Client: How can a binder cover a site that mixes exposed strand backbone, oily side chains and acidic loops without burying unpaired polar groups? The target is a bacterial Immunity MXAN-0049 protein domain-containing protein.

Target sequence: MDFERDFELFDGISRASDSSADAYFEMDEDFPDDIRTEDFIVELTSLLVVSERTRQTLDAIGMKNNEFLPVTILNHKGRKEKGPFHILHQVTLQDCIDFEKTVCERNAFDPDLLSSISQFVLDERRIDPEVSLFRPRYFPYAPMFREDLVEKIRSAGLTGIKFTDPSLFKY

My starting minibinder, 67 residues long: MEFDLEGYEPLAIEVMPDPDDPDGNTRIVHILGKRIEDDKKVYALFIYRVDKNGNITRRAKLTIRER

Here is the predicted structure of the unmutated complex.
Amino acid sequence: MDFERDFELFDGISRASDSSADAYFEMDEDFPDDIRTEDFIVELTSLLVVSERTRQTLDAIGMKNNEFLPVTILNHKGRKEKGPFHILHQVTLQDCIDFEKTVCERNAFDPDLLSSISQFVLDERRIDPEVSLFRPRYFPYAPMFREDLVEKIRSAGLTGIKFTDPSLFKY
Amino acid sequence: MEFDLEGYEPLAIEVMPDPDDPDGNTRIVHILGKRIEDDKKVYALFIYRVDKNGNITRRAKLTIRER
Repeated sequence: MDFERDFELFDGISRASDSSADAYFEMDEDFPDDIRTEDFIVELTSLLVVSERTRQTLDAIGMKNNEFLPVTILNHKGRKEKGPFHILHQVTLQDCIDFEKTVCERNAFDPDLLSSISQFVLDERRIDPEVSLFRPRYFPYAPMFREDLVEKIRSAGLTGIKFTDPSLFKY
Repeated sequence: MEFDLEGYEPLAIEVMPDPDDPDGNTRIVHILGKRIEDDKKVYALFIYRVDKNGNITRRAKLTIRER
């Protein structure tokens, strides 16, 4: 099984939404970057941690193949931040990378992952048109937001996330 | 360089480029660990930003506790 990173991470996250498990997210206070009460908390990770305002906005839009998994945010003193917060979890990967046009290198230890990208090109014909947020197979570290979803996020005034056009994206 | 896994048994490690460093000098490291606390499983995803010299510049942790 070449999906070990995704399955293990998804298994852990899915258990957080199960009544038999609790999930906690924390960042180390020893570093200068601030964790604030943003609407997206995405620093250091491929995980998308969202405020309740973001969850309500996205839920109203309809987020096919995305789940909201409850998570408690702990500040640097180990105290709970006022919530609720959720992990916005993509449950499927899309095999959407155009390998004829993408300039990249493969991971030396996992051939199903890319280790660098100098030109990132997607094949939109391979993308489910009903899914506005997904992770690419071979490169799940970068969640892909469809342009109309980006516009809705911006018009709702949600904070804490920066969007980069794939044509400008490099690894 | 060593990662302090707080006594968790490592199950998986993933190393990926830092998407916020276009020069490719920074890595994000995920380490999935497991331990037993009070006869219950606790999983942790340790998340590190590592610079080109091997220094950890940021840390985050996602913990899943069985009830």

Consultant: Polar groups that lose water need new partners, while hydrophobic ones need a close fit. Every structure and outcome here is a computational prediction, with no assay behind it. Each variant is compared with the parent sequence, the best design up to that point.

Client: What does p.Pro17Gln do in the binder's first strand?

Consultant: The modelled interface improves. Proline rests against target Tyr171; glutamine keeps that contact and adds a hydrogen bond to its backbone, which proline's side chain cannot offer. Binder Tyr43 also gains contacts with target Asp2 and Phe3. The change is carried forward.

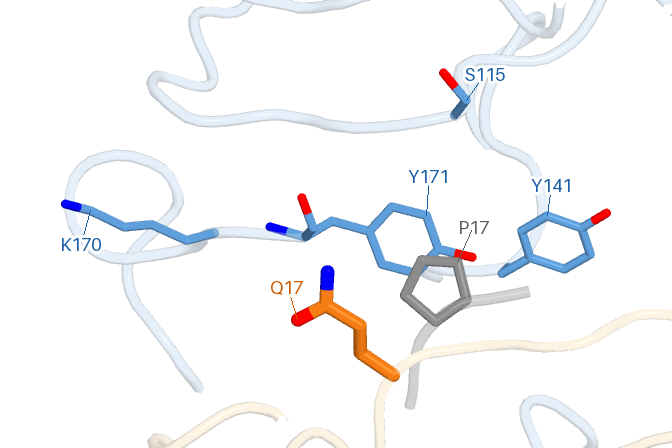
The p.Pro17Gln change, old side chain gray and new orange, with target residues including Lys170 and Tyr171 in blue. In every panel, a dashed line is a polar contact in that particular model; the text goes by what most predictions agree on, which may be fewer bonds.

Client: And p.Leu45Tyr in strand three with p.Arg59Asn in strand four?

Consultant: That variant ranks far lower. In the parent sequence, Leu45 meets target Asp6, and Arg59 pairs its backbone with target Asp28. The variant cannot be placed reliably, so neither change can be singled out.

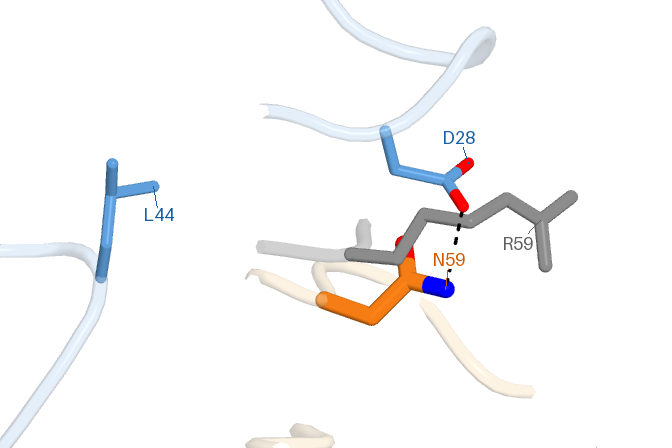
The p.Arg59Asn change with target Asp28 and Leu44.

Client: What about p.Glu14Val in strand one with p.Leu32Pro in strand two?

Consultant: Together they are predicted to strengthen binding, and both stay. Glu14 hydrogen-bonds to target Tyr141 but lies near the like charge of Asp6. Valine sits against target Phe139 and Tyr141, plausibly trading repulsion for hydrophobic contact. Leu32 covers target Phe3, Glu4 and Arg5, whereas proline only grazes Tyr141.

The binder also shifts: its Pro10 and Ile13 reach target Phe109, and the Ile13 backbone bonds to target Asn107, while Gln17 leaves target Tyr171. The credit belongs to the pair.

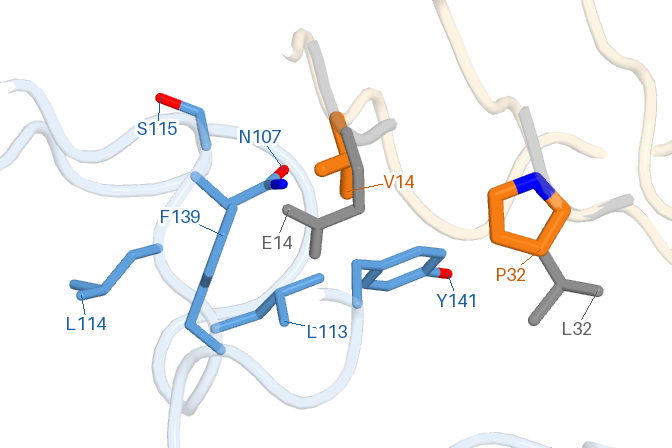
The p.Glu14Val and p.Leu32Pro changes, old binder overlaid on the new pose, with target Asn107, Phe139 and Tyr141.

Client: How does p.Arg67Leu fare at the binder's C-terminus?

Consultant: The modelled interface deteriorates sharply. Leucine preserves backbone pairing with target Ser20 and contact with Ala21 and Asp22. It loses arginine's salt bridge to Asp22 and hydrogen bond to the Ser19 backbone, suggesting that these polar links matter. Contacts with target Phe3 and Asp6 are lost too.

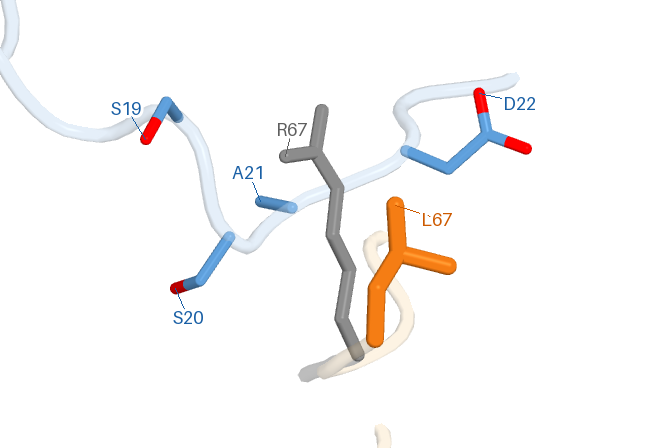
The p.Arg67Leu change beside target Ser19, Ser20, Ala21 and Asp22.

Client: Suppose p.Lys41Thr in strand three comes with p.Lys61Ala in strand four?

Consultant: The variant ranks lower. Lys41 lies against target Met1, Phe3 and Phe7, bonds to the Asp2 backbone and forms a salt bridge with Asp6. Short, neutral threonine merely brushes Phe3. Ala61 retains the backbone bond to target Glu26, so position 41 is the likelier cause, though it is not isolated here.

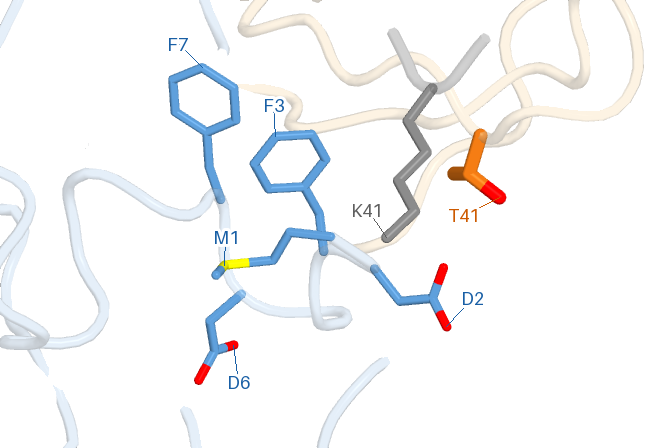
The p.Lys41Thr change with target Met1, Asp2, Phe3, Asp6 and Phe7.

Client: What happens with p.Lys34Glu in strand two?

Consultant: It is predicted to weaken binding. Lysine touches target Phe3 and pairs its charge with Glu4; glutamate finds no lasting partner, perhaps because Glu4 repels it. Binder Lys41 also loses its salt bridge to target Asp6.

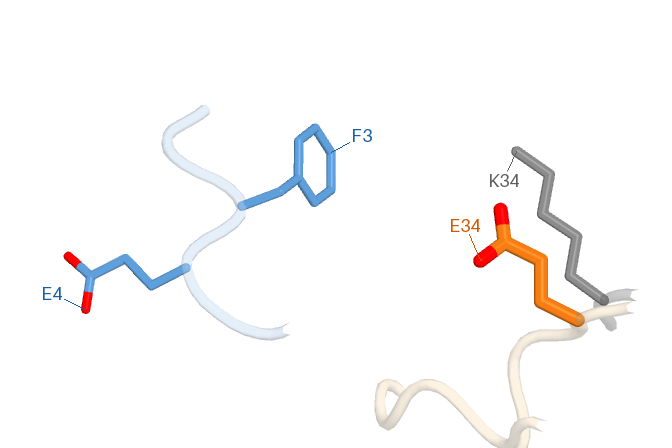
The p.Lys34Glu change with target Phe3 and Glu4.

Client: And p.Lys34Leu with the loop change p.Ile56Leu?

Consultant: This pair ranks lower. Leu56 reaches target Phe31, where isoleucine has no consistent contact, but Leu34 gives up target Phe3 and Glu4. Since leucine is neutral, repulsion alone seems insufficient to explain the lost contacts at position 34; lysine's attraction probably counts.

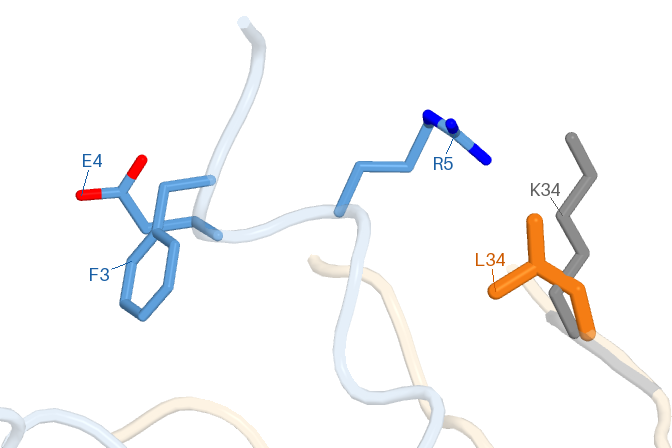
The p.Lys34Leu change with target Phe3, Glu4 and Arg5.

Client: What of p.Pro32Ile and p.Arg35Leu, both in strand two?

Consultant: They are predicted to destabilize the complex substantially. Position 32 swaps faint contact with target Tyr141 for faint contact with Phe7 and Glu8, and position 35 loses a marginal touch on target Phe3. The cost may lie elsewhere: binder Pro10, Ile13 and Val14 lose their respective links to target Phe109, Asn107 and Phe139, despite new contacts at Tyr171 and Thr45.

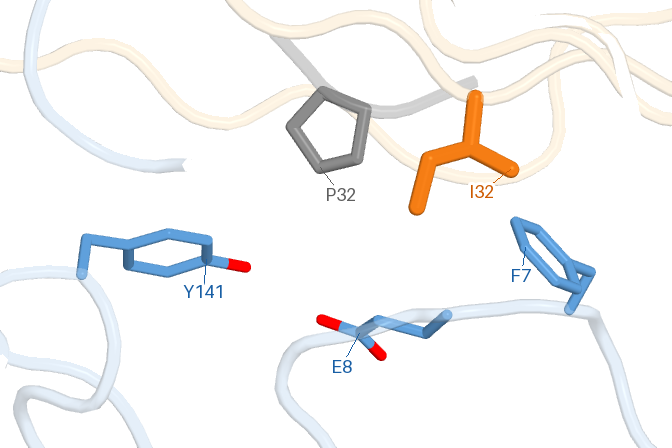
The p.Pro32Ile change with target Phe7, Glu8 and Tyr141.

Client: What does p.Arg67Tyr do?

Consultant: It ranks far lower. Arginine engages target Ser19 through Asp22, but with tyrosine the binder's placement is too uncertain to describe contacts. Like leucine, tyrosine lacks a positive charge for Asp22, a possible common cause.

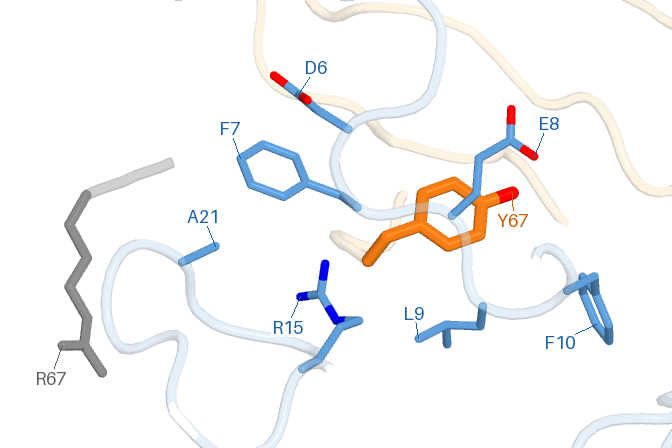
The p.Arg67Tyr variant overlaid on the parent's pose, with target residues including Phe7, Arg15 and Ala21.

Client: How about p.Val14Gln in strand one?

Consultant: The modelled interface deteriorates greatly. Valine contacts target Phe139 and Tyr141; glutamine keeps only Tyr141, adding a hydrogen bond, and the links to target Asn107 and Phe109 disappear. Glutamate also bonds to Tyr141 from here, so compact hydrophobic contact seems to suit these rings better than that bond.

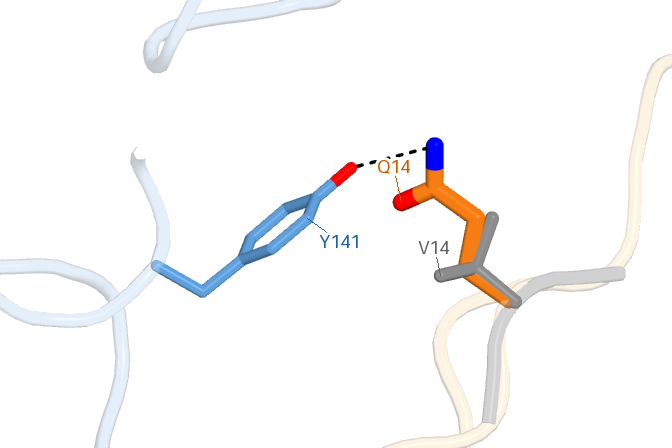
The p.Val14Gln change with target Tyr141, old binder overlaid on the new pose.

Client: And p.Pro10Ile in a loop with p.His30Val in strand two?

Consultant: The ranking is essentially unchanged, so the parent sequence stays. Isoleucine meets target Phe109 as proline does. Valine keeps target Tyr141 but drops histidine's hydrogen bonds to Thr45 and the Ser46 backbone, while binder Pro32 settles against Tyr141. Those bonds may be dispensable, or their loss offset.

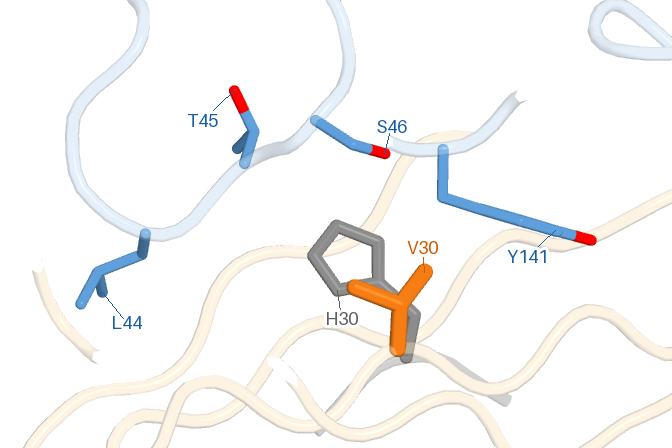
The p.His30Val change with target Leu44, Thr45, Ser46 and Tyr141.

Client: What comes of p.Lys41Arg?

Consultant: It is predicted to weaken binding. Of lysine's partners, arginine retains only target Phe3, losing even the Asp6 salt bridge. Its broader charged head may fit poorly. Taken with threonine, this suggests that shape matters alongside charge.

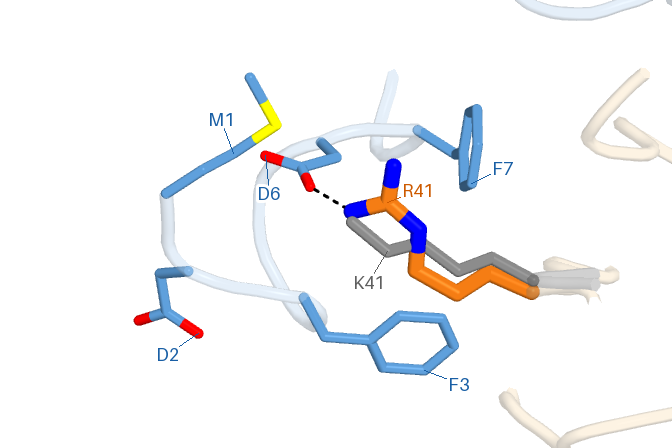
The p.Lys41Arg change with target Met1, Asp2, Phe3, Asp6 and Phe7.

Client: And p.Glu66Ile in strand four?

Consultant: That ranks lower. Glutamate lies against target Phe7, whereas isoleucine contacts Ala21. Binder Lys34 and Ile36 also let go of target Phe3, and Lys41 loses packing against Asp6, so a looser hold on the target's N-terminal segment may be responsible.

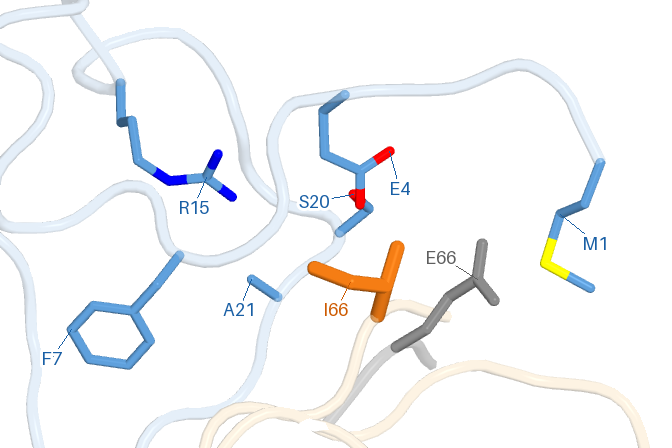
The p.Glu66Ile change with target residues including Phe7 and Ala21.

Client: What about the neighbouring loop changes p.Leu11Tyr and p.Ala12Tyr?

Consultant: They are predicted to destabilize the complex greatly. Both original residues only skim the target, around Phe109. Two large rings might be hard to accommodate, but there is no trustworthy pose to confirm that.

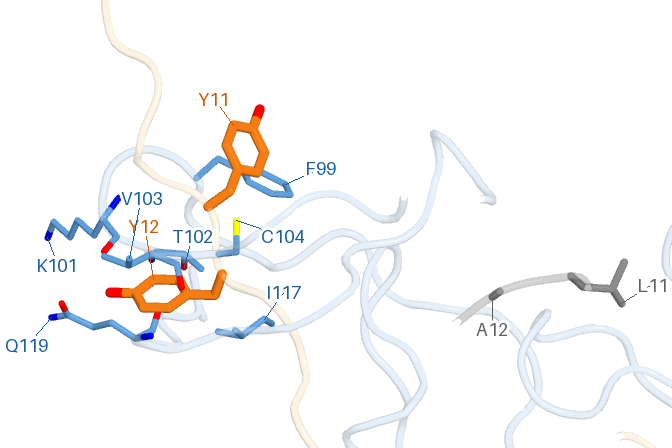
The p.Leu11Tyr and p.Ala12Tyr variant overlaid on the parent's pose, with target residues including Phe99, Val103 and Ile117.

Client: How does p.Lys34Tyr compare?

Consultant: It ranks much lower. Tyrosine holds neither target Phe3 nor Glu4; binder Lys41 loses target Asp6, and Val14 loses target Phe139. Acidic, aliphatic and aromatic replacements all come with losses at Lys41, suggesting that Lys34 helps seat this region.

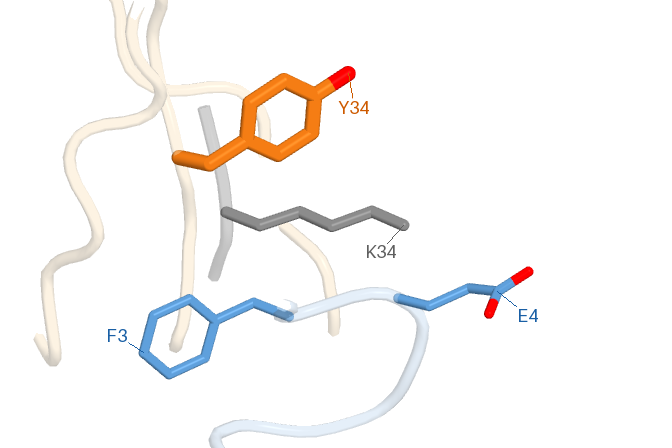
The p.Lys34Tyr change with target Phe3 and Glu4.

Client: And p.Pro22Gln in a loop with p.His30Thr?

Consultant: The modelled interface improves, and both enter the parent sequence. Gln22 lightly touches target Lys162, whereas proline has no regular partner. Threonine keeps target Tyr141 while shedding histidine's bonds to Thr45 and Ser46. Binder Met16 gains target Ala142, and Pro32 closes onto Tyr141. Snugger packing may help, but the valine variant shows similar Tyr141 contacts without ranking higher, so threonine alone cannot be credited.

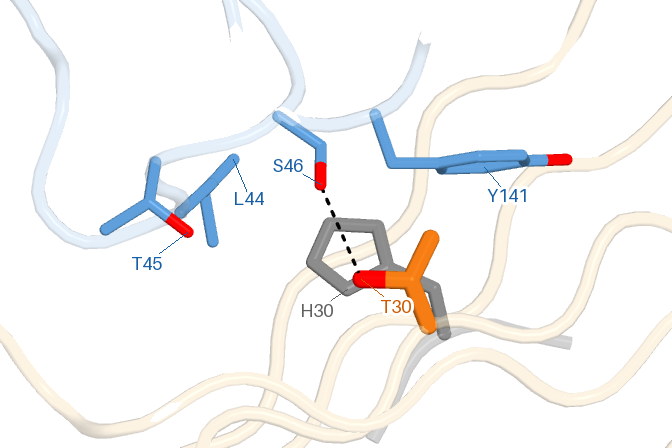
The p.His30Thr change with target Leu44, Thr45, Ser46 and Tyr141.

Client: What about p.Thr30Ile with p.Leu62Met in strand four?

Consultant: The pair is predicted to weaken binding considerably. Isoleucine still meets target Tyr141, and methionine adds target Tyr24 and Val71 to leucine's partners Phe25, Leu47 and Ile87. However, binder Met16 and Pro32 both lose target Tyr141, and Met16 loses Ala142. That disruption may outweigh the additions, though either change could cause it.

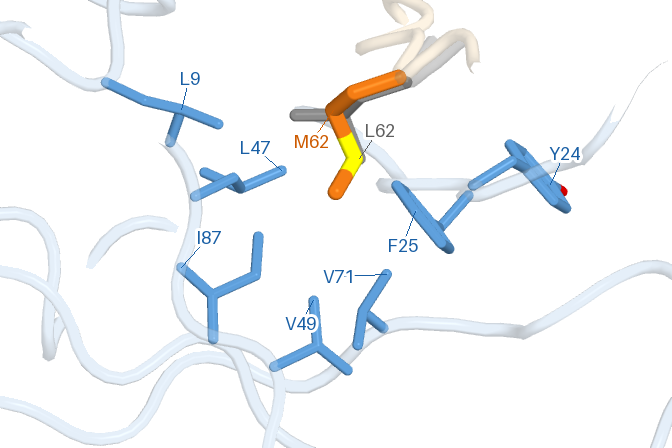
The p.Leu62Met change with target Tyr24, Phe25, Leu47, Val71 and Ile87.

Client: Which design ranks highest overall?

Consultant: The one carrying p.Glu14Val, p.Pro17Gln, p.Pro22Gln, p.His30Thr and p.Leu32Pro. It ranks far above the start, and its interface is confidently predicted.

Its sequence is: MEFDLEGYEPLAIVVMQDPDDQDGNTRIVTIPGKRIEDDKKVYALFIYRVDKNGNITRRAKLTIRER

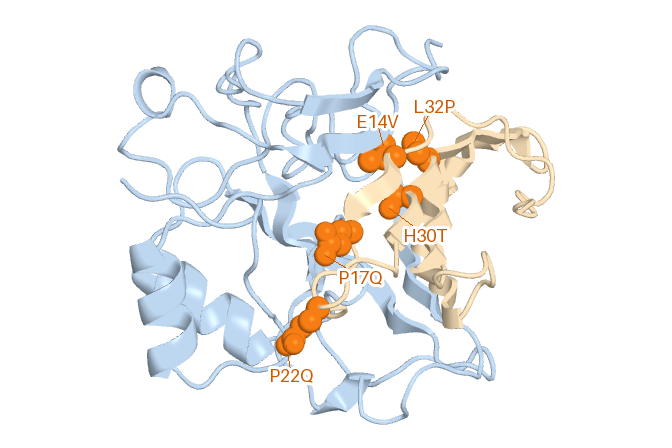
The whole final complex, target pale blue and binder pale orange, with side chains that differ from the start as orange spheres.

Client: So what does this target want from a binder?

Consultant: The predictions favor a strand whose backbone, at binder positions 59, 61, 63 and 65, pairs with target Asp28, Glu26, Tyr24 and Asp22. Between them, hydrophobic Ala60, Leu62 and Ile64 cover target residues including Met27, Phe25 and Ala23.

They also favor positive charges facing the target's acids: binder Lys41 with Asp6, Arg58 with Glu43, Arg59 with Asp28 and Arg67 with Asp22, plus Lys34 beside Phe3 in the acidic N-terminal segment. Around target Tyr141, they favor uncharged, mostly hydrophobic side chains, supplied by binder Val14, Met16, Thr30 and Pro32, with Pro10 and Ile13 against target Phe109.

The predictions argue against replacing binder Lys34 or Arg67, exchanging Lys41 even for arginine, putting a long polar residue at 14, using isoleucine at 66, or placing tyrosines at both 11 and 12. In these models, an added contact is best judged alongside whatever the rest of the interface loses.